The target is a bacterial thioredoxin family protein, or possibly one domain of it: MSGQALSSLDQLSQQLTQHPGLLLYFSTPQCNVCKVLRPKLEALFEEHYPEIKNCYVDTTVTPEISGQYSVFAVPTIILFLDGKEFVRKSRNFSPIELIEEVRRPWEIMHS

The starting design is an 88-residue minibinder: MKPIVLRRLIIPAKDPNLKIRVDLLRYEEGGPLVHMTVLDENGKLKAEYLEDEEFAKDAAEEVMKYANEEQKKIIRKFVEEIIKYMRQ

Predicted complex (target, then binder):
């Protein structure tokens, strides 16, 4: 399931309150790594954490979100659990290792 | 959007149940990318890193955590070769 594009901080706030988890993916159209990585990451999260909402930000279109969260490089992900930042990764991260990093906090939330 | 594998290195990791695979990939759009993976005996991913030429060495350092010194030499040599190719 492809992620929802966010075009404002208000949209992000709404998604954070509506979902127990949210994966926020920062990208640009010129980032070739971002274009290849995004569908792999989204598919992996849909498989392991279908209740975590996938959202993305094109930082060239919506700089207010990247500015608010101090995102300076792409690809960057920020994972929110219960509306609070749990982990972020910029460049050079492994999606499968991220899946493992999320498992225990997610299980604790749903225990 | 399936890439073509231009170059591939597969070697054992220091854990004999794991292997390290380094691919130079060509996509129809955009420049070539490096895909570095650690696989278990069943072919299941334990780690993967996808990078462009600028960050290829950083990705290599991550997979070299699974390698002994001799294996690191092999990986470094291969990565230097594919970076030269990516710069063409």
């Amino acid at each position: 399931m492809s992620g929802q594009a966010l075009s404002s901080l208000d949209q992000l706030s709404q998604q954070l309150t509506q979902h127990p988890g949210l994966l926020l993916y920062f990208s640009t159209p010129q980032c070739n790594v971002c274009k290849v990585l995004r569908p792999k990451l989204e598919a992996l999260f849909e498989e392991h954490y279908p209740e975590i909402k996938n959202c993305y930000v094109d930082t060239t279109v919506t700089p207010e979100i990247s500015g608010q969260y101090s995102v300076f490089a792409v690809p960057t992900i920020i994972l929110f659990l219960d509306g609070k930042e749990f982990v972020r990764k910029s460049r050079n991260f492994s999606p499968i290792e991220l899946i493992e990093e999320v498992r225990r906090p997610w299980e604790i939330m749903h225990s | 959007m399936k890439p073509i594998v231009l170059r591939r290195l597969i070697i054992p990791a220091k854990d004999p149940n794991l292997k390290i695979r380094v691919d130079l990939l060509r996509y129809e759009e955009g420049g070539p990318l490096v895909h570095m993976t650690v696989l278990d005996e069943n072919g299941k991913l334990k780690a993967e890193y996808l990078e462009d030429e600028e960050f290829a060495k950083d990705a290599a350092e991550e997979v070299m955590k699974y390698a002994n010194e001799e294996q690191k030499k092999i990986i470094r040599k291969f990565v230097e070769e594919i970076i030269k190719y990516m710069r063409q």

The site on the target combines a helical patch (N32, V33, K35, V36, L37, K40) with a loop (R91, N92, F93, S94) that runs into another helix (P95, I96, E97). The binder covers it with a β-sheet, a loop and its first helix. Every structure and every effect on binding here comes from computation, not measurement. Each design is built on the best one so far, called the template, and all substitutions are in the binder.

The first design is E48K/E62L. On the binder's fourth strand, E48 makes a salt bridge with target K40 and a backbone hydrogen bond to target S94, while E62 in the first helix grazes target N92. Predicted affinity falls sharply, and no reliable pose emerges. Placing one lysine opposite another probably turns attraction into repulsion, though E62L may contribute.

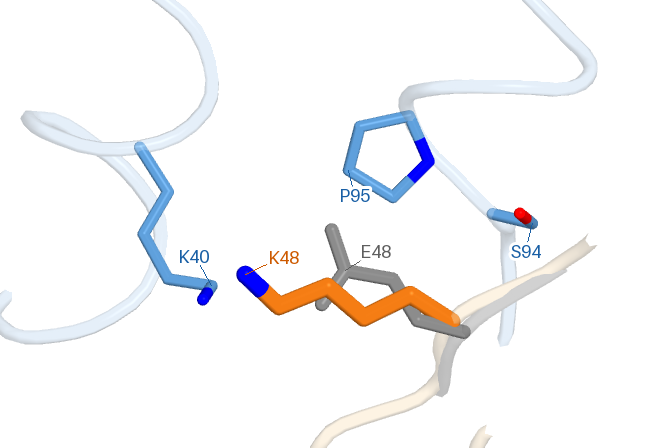
E48K laid onto the template's pose, with the old side chain in gray, the new one in orange, and target K40, S94 and P95 in blue. Dashes in these pictures mark polar contacts in a single prediction; the text follows the consensus of the predictions, so the two can differ.

G30P/A47L alters a third-strand glycine that skims target N32 and a fourth-strand alanine resting against target E97. The pair is predicted to be deleterious. The proline meets target N32 and V36, and the leucine keeps alanine's contact. However, binder Y49 loses its hydrogen bond to target E97, and binder E51 its polar links to target R91 and N92. A new salt bridge from binder E54 to that arginine apparently cannot compensate.

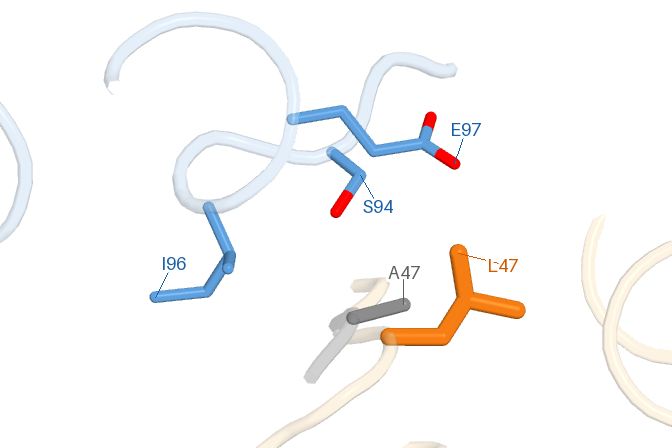
A47L beside target S94, I96 and E97.

In G31F/Y49F, the third-strand glycine has only glancing contact with target N32. The fourth-strand tyrosine lies across target N92, F93 and S94 and hydrogen-bonds to target E97. The calculation favors this design, which becomes the template. Binder F31 now covers target N32 and V36, F49 keeps the loop contacts without the hydrogen bond, and binder E51 settles against target N92. The added packing is a plausible cause, but neither substitution is tested alone.

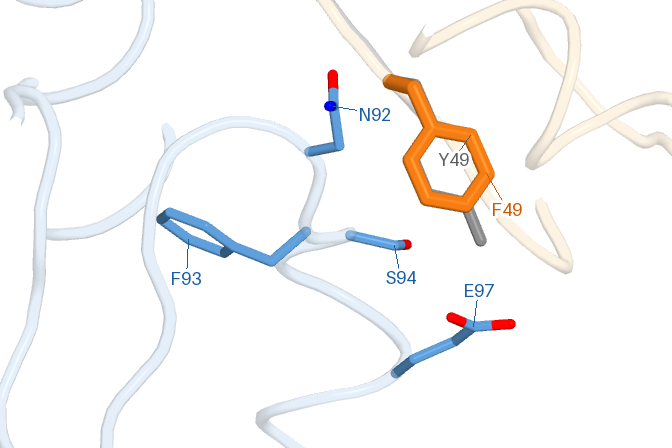
Y49F with target N92, F93, S94 and E97.

Y27T/A47K/L50F changes three strand residues: Y27 and L50 both press on target V36, and A47 on target E97. The predicted effect is strongly negative. The lysine forms a salt bridge with target E97 and the phenylalanine still meets target V36, but the threonine hardly reaches it. Binder Y66 also loses its hydrogen bond to target E97. Thinner cover over the valine may outweigh the new charge pair.

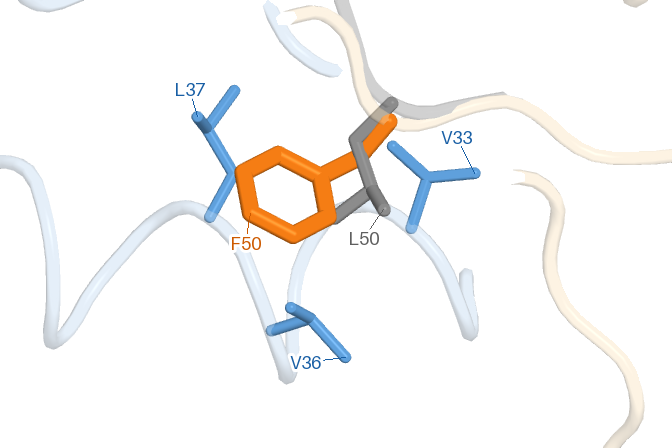
L50F next to target V33, V36 and L37.

V38A/F55Y pairs a third-strand valine that has no lasting target contact with a loop phenylalanine leaning on target R91. Predicted affinity rises, and both substitutions join the template. The tyrosine leans on the same arginine and the alanine gains no partner, so the contacts do not explain the improvement.

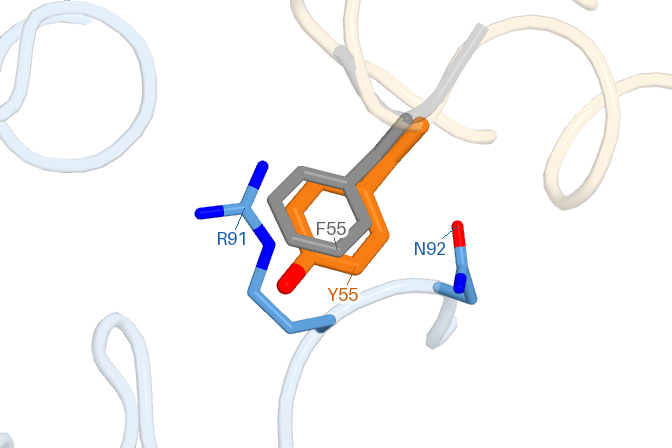
F55Y with target R91 and N92.

P3Y/Y55F replaces a loop proline that makes no consistent target contact and restores phenylalanine against target R91. It is predicted to be neutral, so the template stays. Binder Y3 finds no partner and F55 keeps the packing, while target K35 trades contact with binder M1 for a salt bridge with binder E29. The hydroxyl at position 55 seems to matter little.

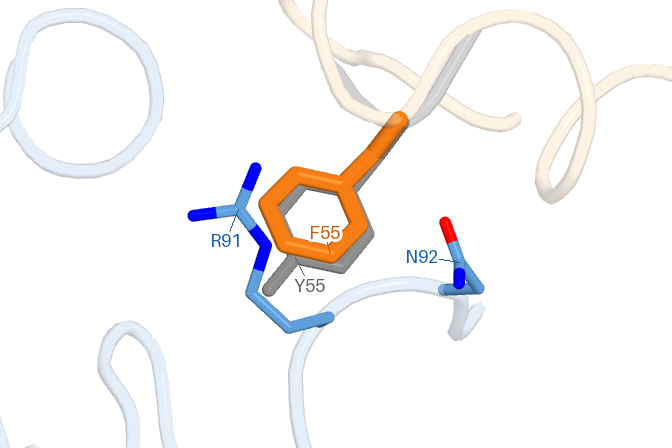
Y55F with target R91 and N92.

L45Y/E51Y involves a loop leucine that brushes target I96 and a fourth-strand glutamate that pairs with target R91 and hydrogen-bonds to the backbone of target N92. The calculation strongly disfavors it. Binder Y45 remains peripheral, and Y51 touches target N92 but makes neither polar link. Binder D52 loses its own salt bridge to target R91, suggesting a cost to stripping that arginine of acidic partners.

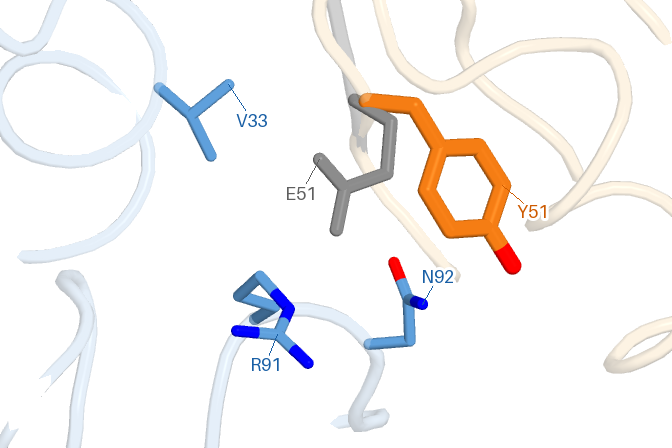
E51Y among target V33, R91 and N92.

L33R/E51L/Y55W changes the third-strand leucine seated on target V33 and V36, along with the glutamate and tyrosine that contact target R91. Predicted affinity drops steeply, and the binder cannot be placed with confidence. Burying a charge against valines, removing a salt bridge and enlarging a ring could each be responsible.

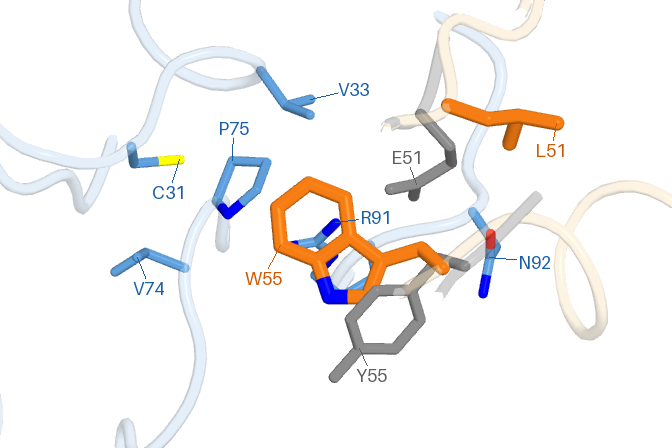
Y55W and E51L laid onto the template's pose, near target V33, V74, R91 and N92.

F31N/L45I swaps out the ring covering target N32 and V36 and the leucine at the edge of target I96. The predicted effect is negative. The isoleucine is just as marginal, while the asparagine only grazes target N32, and binder M1 leaves target K35 and V36. This supports the idea that a large nonpolar group is useful at position 31.

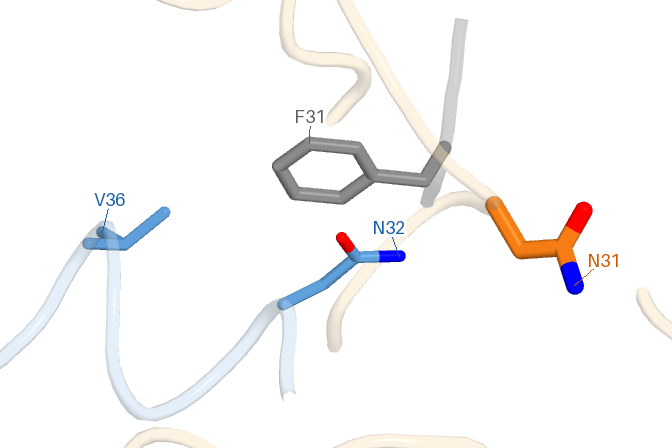
F31N beside target N32 and V36.

In P32M/E62S/I83V, only the glutamate reaches the target, lightly touching its N92. Binder P32 on the third strand and I83 in the second helix have no regular partner there. The design is predicted to be beneficial and becomes the template. Binder S62 hydrogen-bonds to target N92, binder D58 regains a backbone hydrogen bond to it, and binder K65 pairs with target E97. A small serine may let the helix seat better, although the other two substitutions could also help.

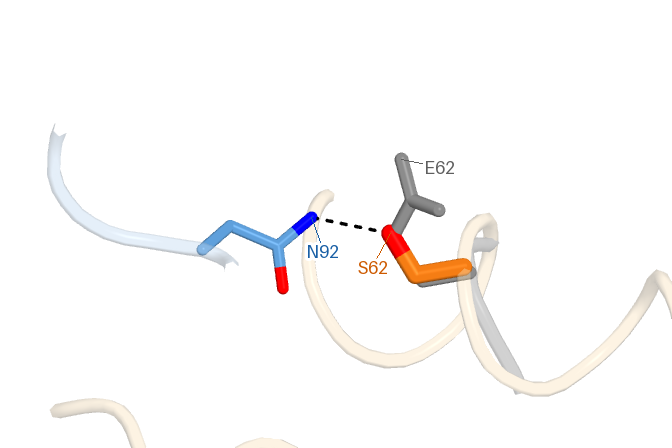
E62S with target N92.

L33A/F49D/L50V alters both leucines on the target's valine patch and the phenylalanine spanning target N92, F93 and S94. It is predicted to be highly deleterious. The alanine loses steady contact and the aspartate only skims the loop, though the new valine still reaches target V36. Lost nonpolar packing is the likely reason.

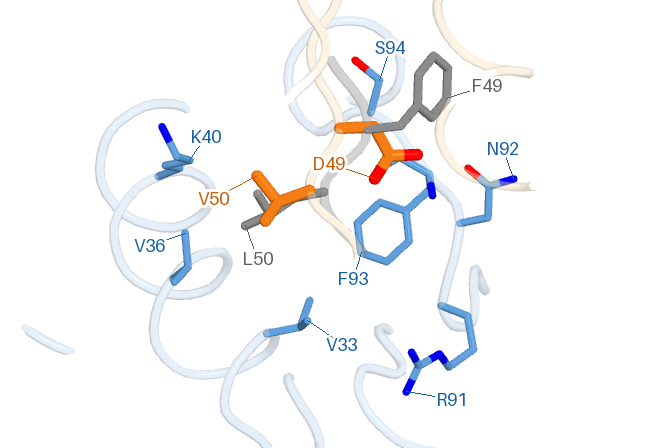
F49D and L50V with target V33, V36, K40 and R91 through S94.

D58T/S62D changes two first-helix residues that hydrogen-bond to target N92. Predicted affinity falls a long way. Both replacements make only faint contact with that asparagine, which also loses its packing with binder F49 and its backbone hydrogen bond with binder E51. The interactions around it appear to depend on one another.

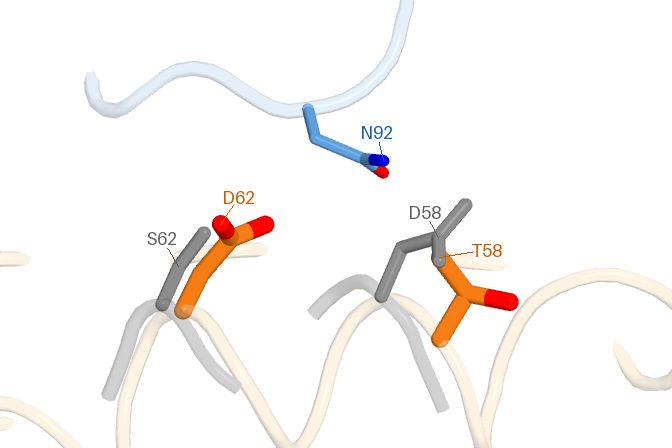
D58T and S62D around target N92.

Y27I/F49R/E51T replaces the tyrosine on target V36, the phenylalanine along the target loop and the glutamate paired with target R91. The combination is heavily disfavored by the calculation and yields no dependable pose. Adding a positive charge near that arginine while removing a negative one is a possible cause, as is losing two rings.

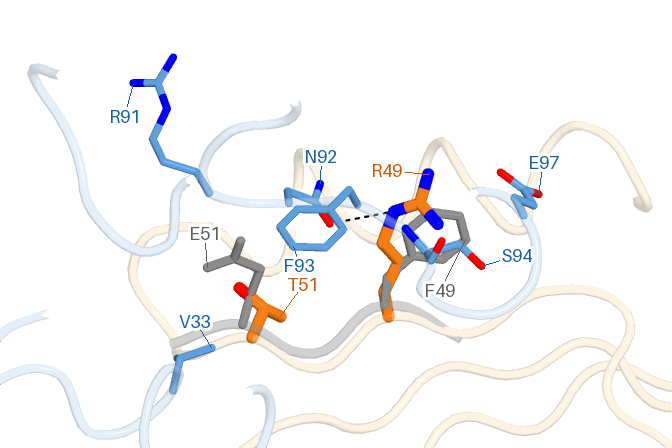
F49R and E51T laid onto the template's pose, with target V33, R91 through S94, and E97.

K46M/E51R changes a fourth-strand lysine on the fringe of target I96 and E97, plus the glutamate linking target R91 and N92. It is predicted to be deleterious. The methionine stays on the fringe. Binder R51 lies against both of glutamate's partners without the polar links, and binder D52 loses its salt bridge. Packing alone does not seem to replace the acid.

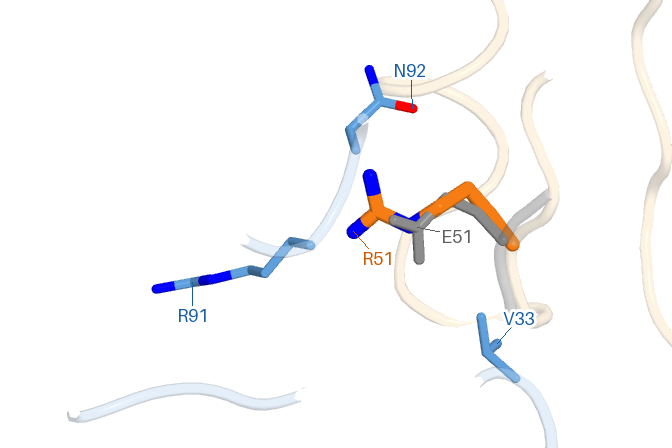
E51R among target V33, R91 and N92.

In L50F/Y55F, the leucine starts against target V36 and the tyrosine against target R91. Predicted affinity falls. Both contacts survive and binder F50 also reaches target K40, but binder E51 loses its hydrogen bond to the backbone of target N92. Since Y55F was part of a neutral design, suspicion falls on the bulkier residue at 50, which may nudge its neighbor.

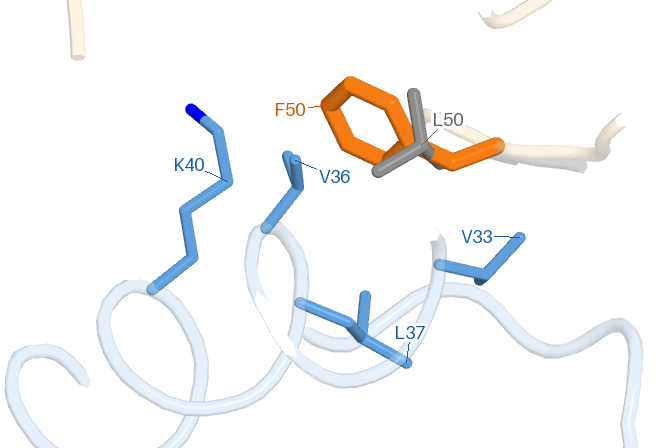
L50F with target V33, V36, L37 and K40.

Y27L/E51R/D58E changes residues that contact target V36, target R91 and N92, and target N92, respectively. The predicted effect is large and negative. Binder L27 and E58 scarcely reach their partners, and R51 puts a like charge close to target R91, which loses its contacts with binder D52 and Y55. Binder F31 also leaves target V36. Repulsion and lost packing probably add together.

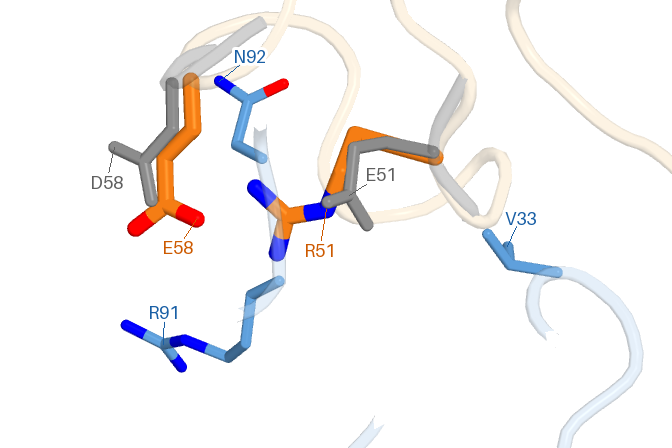
E51R and D58E near target V33, R91 and N92.

The best design overall carries G31F/P32M/V38A/Y49F/F55Y/E62S/I83V, with a confidently modelled interface and a large predicted improvement over the start: MKPIVLRRLIIPAKDPNLKIRVDLLRYEEGFMLVHMTALDENGKLKAEFLEDEEYAKDAAESVMKYANEEQKKIIRKFVEEIVKYMRQ

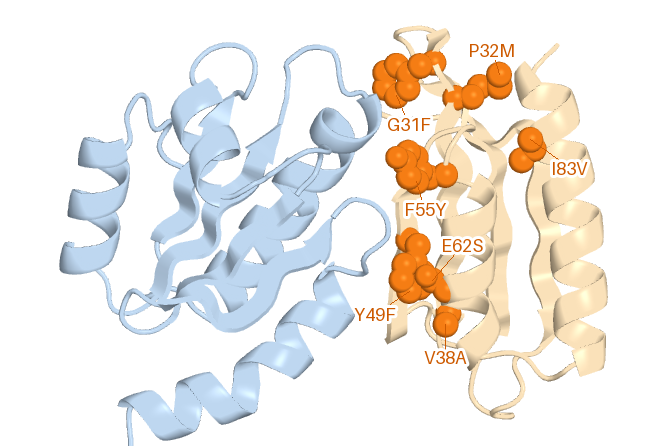
The final complex, with the target in pale blue, the binder in pale orange, and side chains that differ from the start as orange spheres.

On the target's helical patch, the predictions favor nonpolar cover centered on V36: aromatic rings at binder positions 27 and 31, and leucines at 33 and 50. Along the target loop, they favor an aromatic ring at binder 49, with the acids E51 and D52 and a tyrosine or phenylalanine at 55 surrounding target R91. Binder D58 and a small hydrogen-bonding S62 suit target N92. At the edges, binder E48 complements target K40, and binder K65 and Y66 meet target E97.

The calculations disfavor designs that replace binder E51, bring positive charge toward target R91 or K40, shrink the nonpolar cover or put charges in it, enlarge binder L50, or disturb the hydrogen bonds to target N92. Because the substitutions always come in groups, these preferences are inferred from patterns across designs.